Redesigning a minibinder for the SPOR domain-containing protein of Wielerella bovis

Target, the SPOR domain-containing protein from Wielerella bovis (possibly one domain of it): MMKKYLFAWILGMGFSIANAQDVVIQVGAFADLSLAKQQAEKVRAMNVPVRIYALRMKNDTRLYRVRTAPIMREKAIPIANRLRQNKVEVILVPR

Starting design, a 90-residue minibinder: MIEIIDPKIEVDENDELIATAKYKEDEDGEPSSVIVEPSEKATKKVEKILKKQVILVEPNENSNIAMYVKLKDGKIIFHAAKFEEEEIKE

The predicted pose of the binder on its target:
């Protein structure tokens, strides 16, 4: 085996480890905008700022995701846990 | 057409719903859909969630194809389509 690929592999991992990871907390996805707004209001009442982001599909369907801004993973984890304790299903999306 | 390959809706070891599929895009990239039978464990949970929500398979950073699951007329339908993102002004 060539020794050169081992050095490149180690350096690549070093770069990934050195970068801080921001995440987005997604608190729901809906086909109905009124349900997305309802979920956003619920989560905002828990002092978690969120916005609604639409996906517009080629077939003219819209999906509405309710998400935080990017935040540090370390800060997102306790927020996500608090939301889950209050029966809000959440997904952490890497950015 | 965006062909949906091996669509599955299952429950993982943490009792969380997992929707997975592969896709193959031809030159046209037209949207497609397929009816999916969830696993036995997943059926009631998926139907409950899909009454109000969709299940989105998060597209990776280099893809403009979204895959998502909706309930329509009592049927659980897996979709694939090209998408654009936009923010809803509030």
């Amino acid at each position: 085996m060539m020794k050169k690929y081992l050095f490149a592999w180690i350096l690549g991992m070093g770069f990934s480890i050195a970068n801080a990871q921001d995440v987005v907390i997604q608190v729901g996805a809906f086909a109905d905008l009124s349900l997305a707004k309802q979920q956003a209001e619920k989560v905002r009442a828990m002092n978690v700022p969120v916005r609604i982001y639409a996906l517009r599909m080629k077939n003219d369907t819209r999906l509405y995701r309710v998400r935080t801004a990017p935040i540090m993973r370390e800060k997102a984890i306790p927020i996500a846990n608090r939301l889950r304790q209050n029966k809000v299903e959440v997904i952490l999306v890497p950015r | 057409m965006i062909e949906i390959i091996d669509p599955k809706i299952e429950v993982d070891e943490n009792d969380e719903l997992i929707a997975t599929a592969k896709y193959k895009e031809d030159e046209d990239g037209e949207p497609s859909s397929v009816i999916v039978e969830p696993s036995e464990k997943a059926t009631k949970k998926v139907e409950k969630i899909l009454k109000k929500q969709v299940i989105l398979v998060e597209p990776n950073e280099n893809s403009n194809i979204a895959m998502y699951v909706k309930l329509k007329d009592g049927k659980i339908i897996f979709h694939a389509a090209k998408f654009e993102e936009e923010e809803i002004k509030e």

SPOR domains are best known for binding peptidoglycan in bacterial cell walls. The site here is largely a strand surface rich in positive charge. The target's Arg51, Arg56, Arg65, Arg67 and Lys58 lie among greasy residues such as Phe30, Leu55, Met57 and Leu63, with Arg44 on a nearby helix. The binder meets this surface mainly with two strands. Its strand 8, from about Ala81 to Glu87, pairs through the backbone with the target's Ile52 to Lys58 stretch, and its strand 6 lies by the target's Ala29 and Phe30. Many of the binder's contact residues are glutamates.

Every structure and every binding effect described here is a model's prediction; none has been measured. Each design alters the best design so far, and its substitutions are carried forward only if predicted binding improves.

The first design combines K82F and E90L. In the starting binder, Lys82 makes a backbone-to-backbone hydrogen bond with the target's Lys58. Glu90, near the binder's end, forms a salt bridge with the target's Arg44, and its side chain also hydrogen-bonds to the backbone of Ile52. The new pair is less likely to bind, by the model, and the starting design stands. The variant's placement is too uncertain for its new contacts to be read. A likely contributor is E90L, since leucine has no charge to offer Arg44.

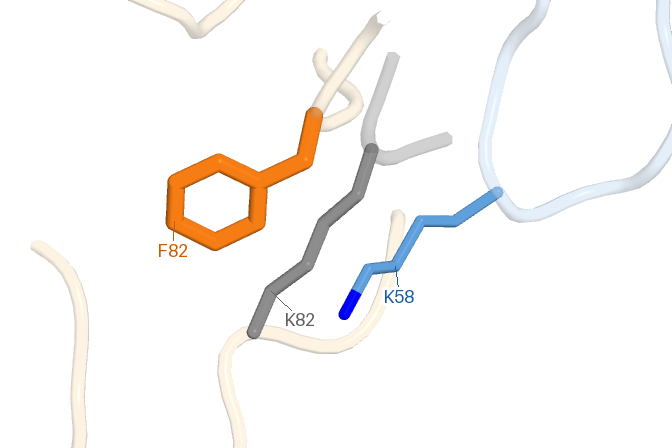
Close-up of K82F beside the target's Lys58, with the old side chain in gray, the new one in orange and the target in blue. Here and below, any dashes link polar atoms that lie close in one sampled model; the discussion ignores those that don't recur across predictions.

The next design carries F83V and E90I. The binder's Phe83 lies against the target's Leu55 and Met57, while Glu90 has the Arg44 and Ile52 contacts just described. Predicted binding is weaker, so neither substitution is kept. Again the model gives no placement it trusts. Isoleucine, like leucine, cannot replace the charge facing Arg44, which probably matters, though the smaller valine at 83 may also cost something.

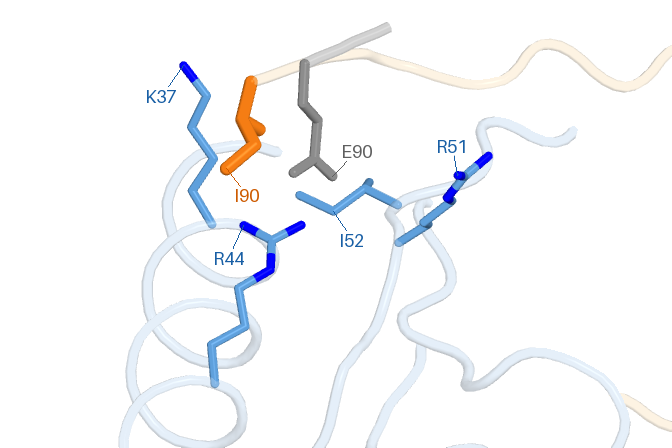
Close-up of E90I with the target's Lys37, Arg44, Arg51 and Ile52.

S39T and I88L come next. Ser39 has no steady contact with the target. Ile88 shares a backbone-to-backbone hydrogen bond with the target's Ile52 and nestles against Ile52, Ala54 and Tyr64. The pair is computed to be unfavorable, and the starting design remains the best. Isoleucine and leucine are alike in size and greasiness, and the variant's pose is unreliable, so the contacts do not explain this result.

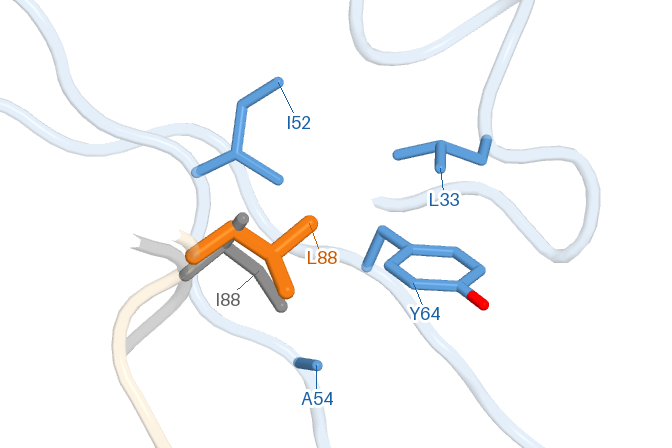
Close-up of I88L with the target's Leu33, Ile52, Ala54 and Tyr64.

Another design joins E58Q with E84Y. The binder's Glu58 forms salt bridges with the target's Arg65 and Arg67 and touches Val93. Glu84 pairs with Arg56 twice over, by a backbone-to-backbone hydrogen bond and by a salt bridge. Predicted binding is reduced, and both glutamates stay. No dependable pose shows what replaces their contacts, but both substitutions remove a negative charge near arginines, which is a plausible cause.

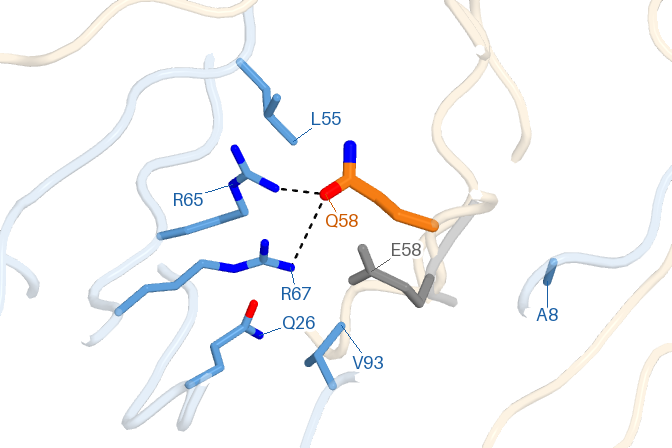
Close-up of E58Q with the target's Ala8, Gln26, Leu55, Arg65, Arg67 and Val93.

G29A and V54L are then tried together. Gly29 makes only a faint contact with the target's Lys58. Val54 is more central: its backbone hydrogen-bonds with that of Ala29, and its side chain sits against Ala29, Phe30, Ala31 and Leu63. This design shows a predicted loss and is set aside. Its pose cannot be trusted in detail. Leucine is larger than valine and may fit less well among those residues, but the model does not separate it from G29A.

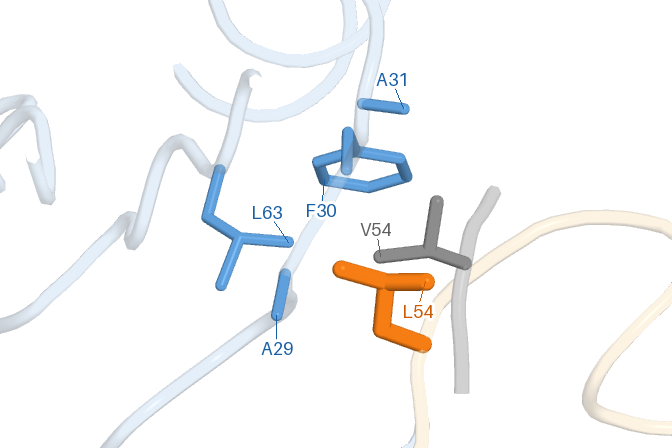
Close-up of V54L with the target's Ala29, Phe30, Ala31 and Leu63.

A wider change brings in G29W, E30N, K70Y and E87Q. Gly29 and Lys70 touch the target only lightly, the first at Lys58 and the second at Ala31 and Thr61. Glu30 forms a salt bridge with Lys58, and Glu87 forms one with Arg51 while resting against Tyr53. By the model, the combination is less likely to bind, so all four positions revert. The new contacts are unresolved. E30N and E87Q each give up a negative charge that faces a positive target residue, which may account for part of the loss.

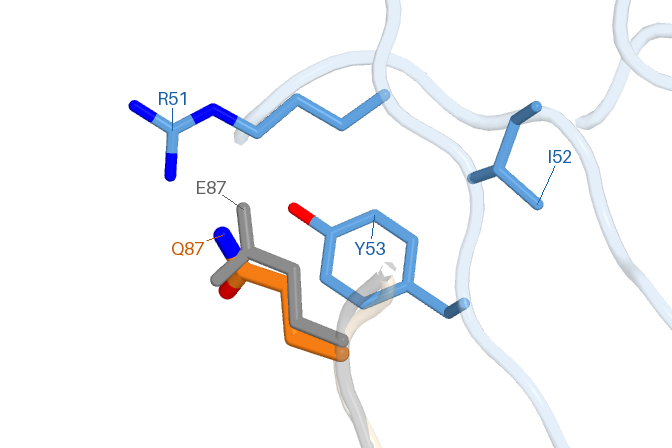
Close-up of E87Q with the target's Arg51, Ile52 and Tyr53.

The following design pairs K82P with E84T, both on strand 8. Lys82 bonds through its backbone to the target's Lys58. Glu84 has its backbone bond and its salt bridge with Arg56. Predicted binding is improved, and this becomes the best design so far, with Pro82 and Thr84 carried forward. Both backbone bonds survive. Pro82 now also rests on Lys58, as does the binder's Pro31, although Thr84 lacks the salt bridge to Arg56 and Glu58 lets go of Arg65 as the pose shifts. Removing a positive charge beside Lys58 may help, but K82F removed it too in a weaker pair, so that cannot be the whole story.

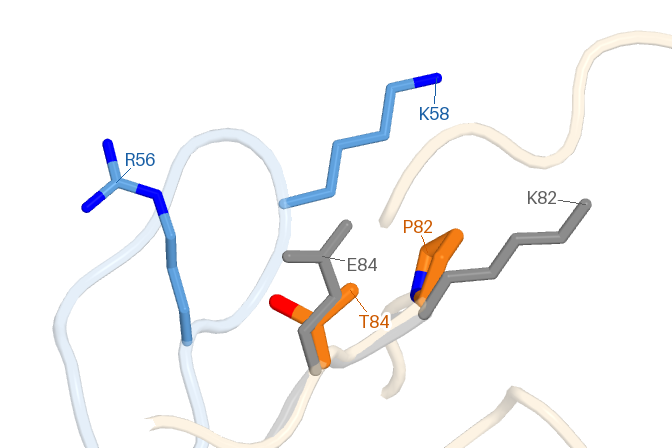
Close-up of K82P and E84T with the target's Arg56 and Lys58.

Four substitutions follow on that background: E30Q, E58R, A81L and E85D. Glu30 is bridged to the target's Lys58, and Glu58 to Arg67, with Val93 alongside. Ala81 sits against Met57. Glu85 touches Leu55 and forms a salt bridge with Arg65. The design is computed to be strongly unfavorable, and none of the four is kept. The model offers no reliable pose. E58R is a probable contributor, because it puts a positive charge where a negative one had faced Arg67.

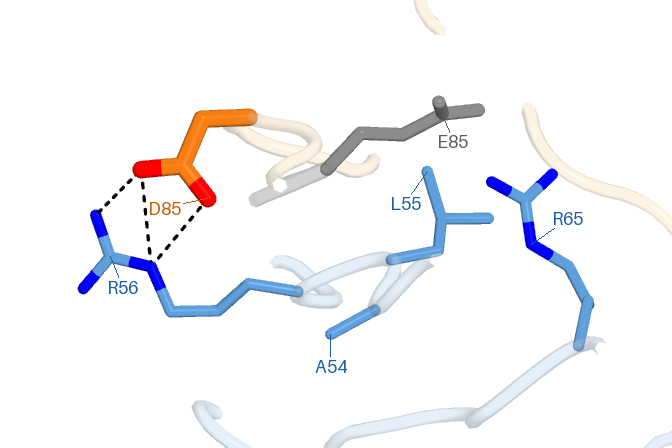
Close-up of E85D with the target's Ala54, Leu55, Arg56 and Arg65.

A66I, A81V, P82Y and T84D make up the next design. Ala66 and Ala81 both lie against the target's Met57. Pro82 has its backbone bond and its contact with Lys58, and Thr84 its backbone bond with Arg56. Here the predicted loss is large, and the best design so far is unchanged. Val81 still meets Met57 and Asp84 keeps the backbone bond, but Ile66 has only a slight contact with Leu55, and Tyr82 loses its backbone bond to Lys58. The pose shifts, and Glu30 and Pro31 also come away from Lys58. The larger side chains at 66, 81 and 82 may crowd this edge, though their effects cannot be separated.

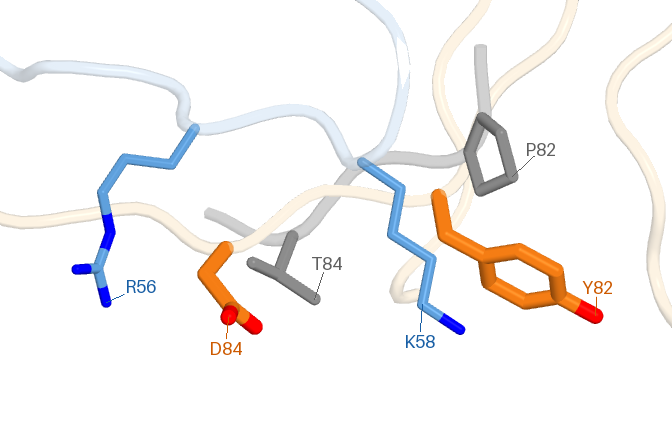
Close-up of P82Y and T84D with the target's Arg56 and Lys58.

K52I and A81W are tested next. Lys52, on the binder's helix, makes slight contact with the target's Phe30 and Leu35, and Ala81 sits against Met57. Predicted binding is much weaker, so lysine and alanine remain. No trustworthy pose is available. Tryptophan is far larger than alanine, and position 81 may simply lack room for it.

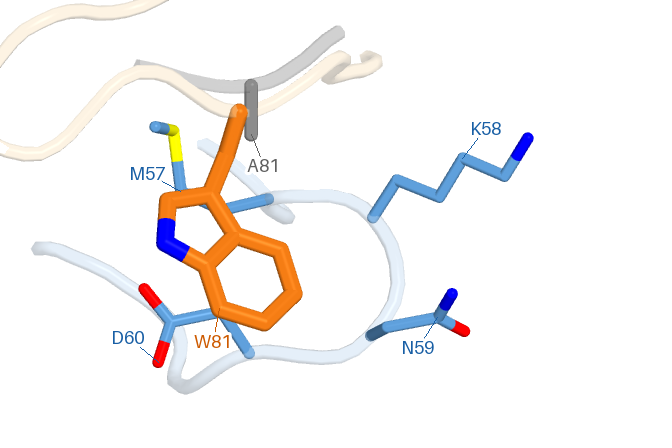
Close-up of A81W, laid onto the earlier design's pose, with the target's Met57, Lys58, Asn59 and Asp60.

Lys52 changes again in a design with K52E and E85Q. The lysine's contacts are the slight ones at Phe30 and Leu35, and Glu85 has its salt bridge with Arg65 and its contact with Leu55. Predicted binding is reduced, and the pair is dropped. Glu52 makes the same light contacts as before. Gln85 stays on Leu55 and exchanges the salt bridge for a hydrogen bond to Arg65, while Glu58 recovers a salt bridge with Arg65 and Glu87 touches Tyr53. These contacts do not explain the loss.

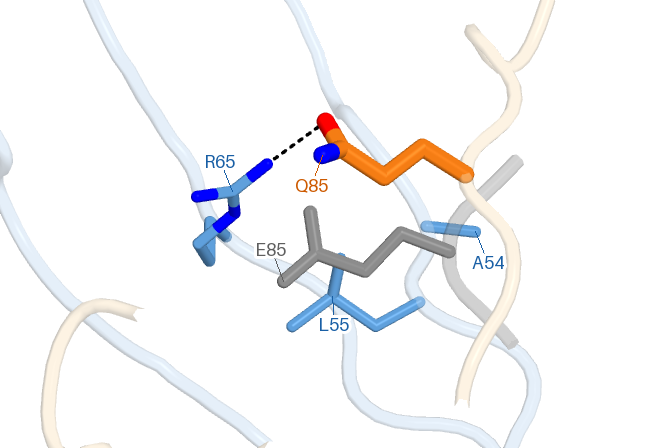
Close-up of E85Q with the target's Ala54, Leu55 and Arg65.

The next design combines Q53Y, L56E, E85Q and I88V. Gln53 hydrogen-bonds to the backbone of the target's Ala29 and touches Phe30. Leu56 lies on Leu55 and Arg65, Glu85 engages Leu55 and Arg65, and Ile88 sits against Ile52, Ala54 and Tyr64. The model computes the set to be favorable, and all four enter the best design so far. Tyr53 rests on Gly28 and Phe30. Glu56 gains a salt bridge with Arg65 and a hydrogen bond to Gln26. Gln85 hydrogen-bonds to Arg65, and Val88 holds Ile88's contacts, adds Leu33 and has a backbone bond with Ile52. Elsewhere, Glu61 takes over the salt bridge to Arg67 as Glu58 leaves it. The new negative charge at 56 beside Arg65 is a likely benefit, but the gain belongs to the set.

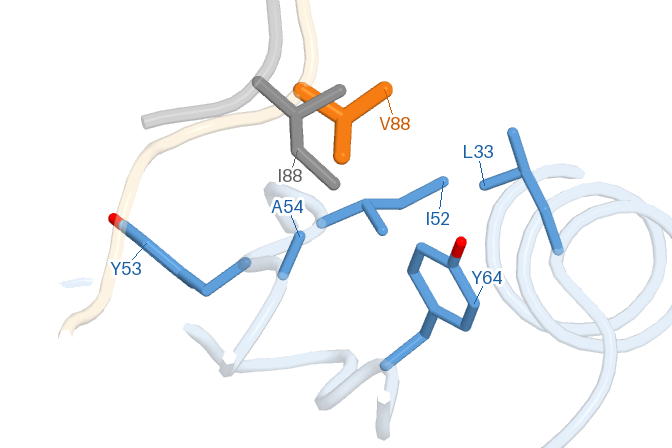
Close-up of I88V with the target's Leu33, Ile52, Tyr53, Ala54 and Tyr64.

P38A and F83Y are then introduced. Pro38 has no steady contact with the target, and Phe83 lies against Leu55. The pair brings a predicted gain, so Ala38 and Tyr83 join the best design so far. Ala38 is still clear of the target. Tyr83 touches both Leu55 and Met57 and adds a hydrogen bond to Arg65, while the binder's Tyr68 gains one to Asn59. Tyrosine keeps the aromatic ring and adds a polar group, which probably helps, although P38A was never tested apart from it.

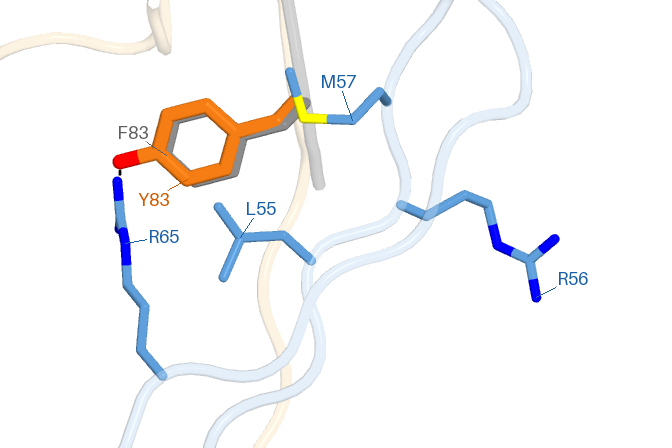
Close-up of F83Y with the target's Leu55, Arg56, Met57 and Arg65.

The design after that has A19L, E61D, P82E and V88L. Ala19 does not steadily touch the target. Glu61 forms a salt bridge with Arg67, a backbone-to-backbone hydrogen bond with Pro94 and a contact with Arg95. Pro82 and Val88 have the contacts already described. Predicted binding is essentially unchanged, and the four are not carried forward. Asp61 bridges both Arg67 and Arg95 but loses the bond to Pro94, Glu82 keeps the backbone bond to Lys58, and Leu88 reproduces the contacts of Val88. Such similar contacts fit a neutral result.

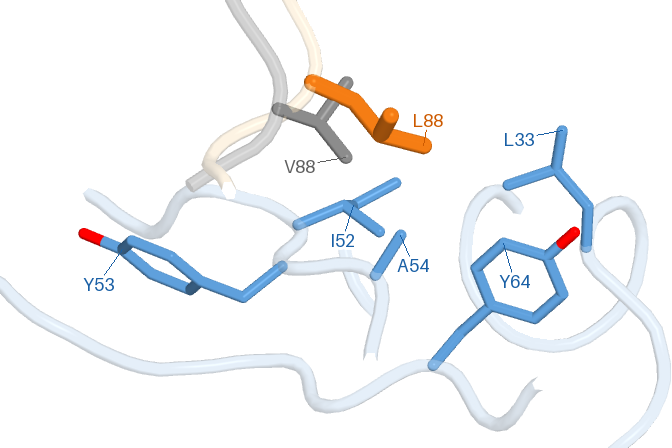
Close-up of V88L with the target's Leu33, Ile52, Tyr53, Ala54 and Tyr64.

Y53V and A66Y come together next. Tyr53 rests on the target's Gly28 and Phe30, and Ala66 on Met57. This pair is much less likely to bind, by the model, and Tyr53 and Ala66 stay. Val53 keeps only Phe30, whereas Tyr66 reaches Leu55, Met57, Leu63 and Arg65. The pose shifts, Pro31 loses Lys58 and Asn59, and Val54 loses Ala31. The bulk of Tyr66 may force that shift, making its extra contacts a poor trade.

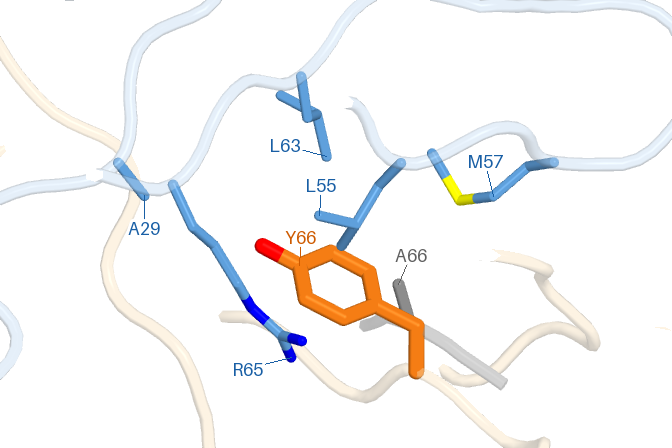
Close-up of A66Y with the target's Ala29, Leu55, Met57, Leu63 and Arg65.

In the design with E56M and T84E, Glu56 starts with its salt bridge to Arg65 and its hydrogen bond to Gln26, and Thr84 with its backbone bond to Arg56. Predicted binding falls sharply, so Glu56 and Thr84 remain. Met56 touches only Ala29. Glu84 keeps the backbone bond without forming a salt bridge, and in the shifted pose Glu61 loses its contacts with Arg67, Pro94 and Arg95. Methionine cannot supply the charge that Arg65 had met, a likely part of the loss.

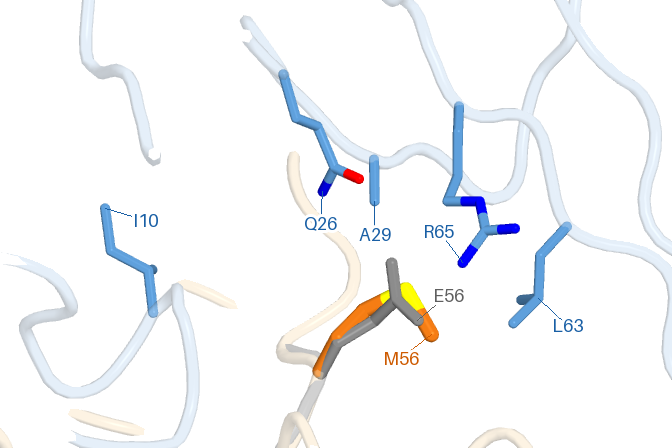
Close-up of E56M, with the old binder laid onto the new pose, and the target's Ile10, Gln26, Ala29, Leu63 and Arg65.

E30V, P31L, P82W and Q85W form another set. Glu30 is bridged to the target's Lys58, Pro31 touches Lys58 and Asn59, and Pro82 bonds to and rests on Lys58. Gln85 lies on Leu55 and hydrogen-bonds to Arg65. The model predicts a large loss, and nothing is carried forward. The pose is unreliable, so the new contacts are unknown. E30V removes the charge that had faced Lys58, which probably hurts, but it is one change among four.

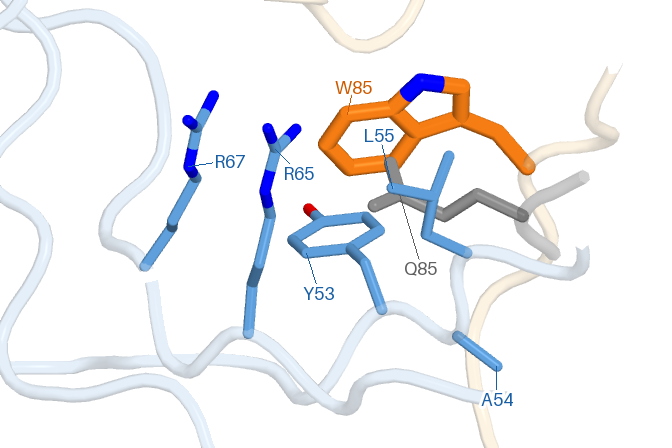
Close-up of Q85W with the target's Tyr53, Ala54, Leu55, Arg65 and Arg67.

P31Y and Q85F revisit two of those positions, where Pro31 touches Lys58 and Asn59 and Gln85 engages Leu55 and Arg65. The pair is computed to be far less favorable than the best design so far, which stands. Tyr31 has no steady contact with the target. Phe85 touches Tyr53 and Leu55 but has no polar group to hydrogen-bond to Arg65, a plausible cost. Glu30 also loses its salt bridge with Lys58, while Glu86 gains one with Arg56.

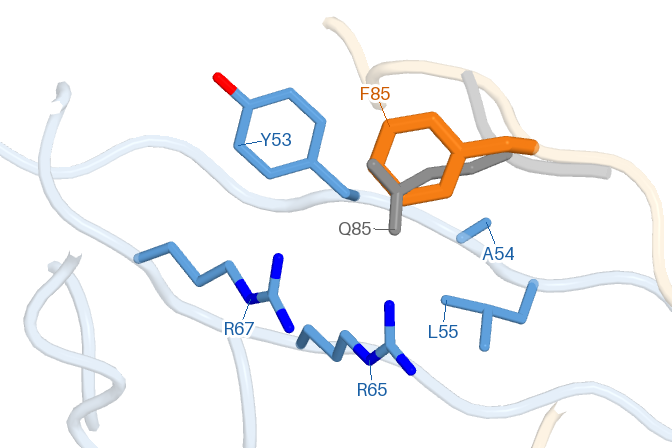
Close-up of Q85F with the target's Tyr53, Ala54, Leu55, Arg65 and Arg67.

The overall best is therefore the design that introduced P38A and F83Y. It also carries K82P, E84T, Q53Y, L56E, E85Q and I88V, and its predicted binding is much stronger than the starting design's.

Final design: MIEIIDPKIEVDENDELIATAKYKEDEDGEPSSVIVEASEKATKKVEKILKKYVIEVEPNENSNIAMYVKLKDGKIIFHAAPYTQEEVKE

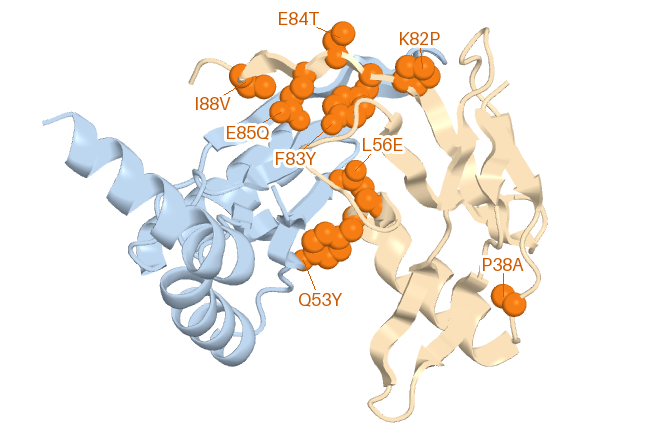
The whole final complex, with the target in pale blue, the binder in pale orange and the side chains that differ from the start as orange spheres.

What this target wants, as far as the predictions go, is a binder strand that keeps its backbone pairing with Ile52 to Lys58 while its side chains answer the positive charges around it. The predictions favor glutamate at binder position 30 for Lys58, at 87 for Arg51 and at 90 for Arg44. Every replacement tried at these positions came in a losing design, always with company. Glutamate at 56, facing Arg65 and Gln26, arrived in a gain, and its loss to methionine accompanied a large drop. Position 61 also suits an acid, since aspartate appeared in a neutral design.

Not every glutamate needs to stay. Threonine at 84 came with a gain, and later acids there came with large losses. At 85, glutamine fared worse in one pair and better in a set of four, so its value seems to depend on its surroundings; aspartate, tryptophan and phenylalanine all appeared in large losses.

Between the charges, the predictions favor an aromatic at 53 over Phe30 and tyrosine at 83, which combines greasy contact with a hydrogen bond to Arg65. Position 88 wants a medium-sized aliphatic side chain, with valine the safest choice so far. Alanine looks best at 66 and 81, where every larger replacement accompanied a large loss. Proline is favored at 31, and at 82 proline or perhaps glutamate, while aromatics at 82 always came in losing designs.

The things to avoid are bulk against Met57, positive charge facing the arginines, and greasy replacements for the acids that meet Arg44, Lys58 and Arg65. Because nearly all these substitutions were tested in company, each lesson is a predicted tendency, best checked one substitution at a time.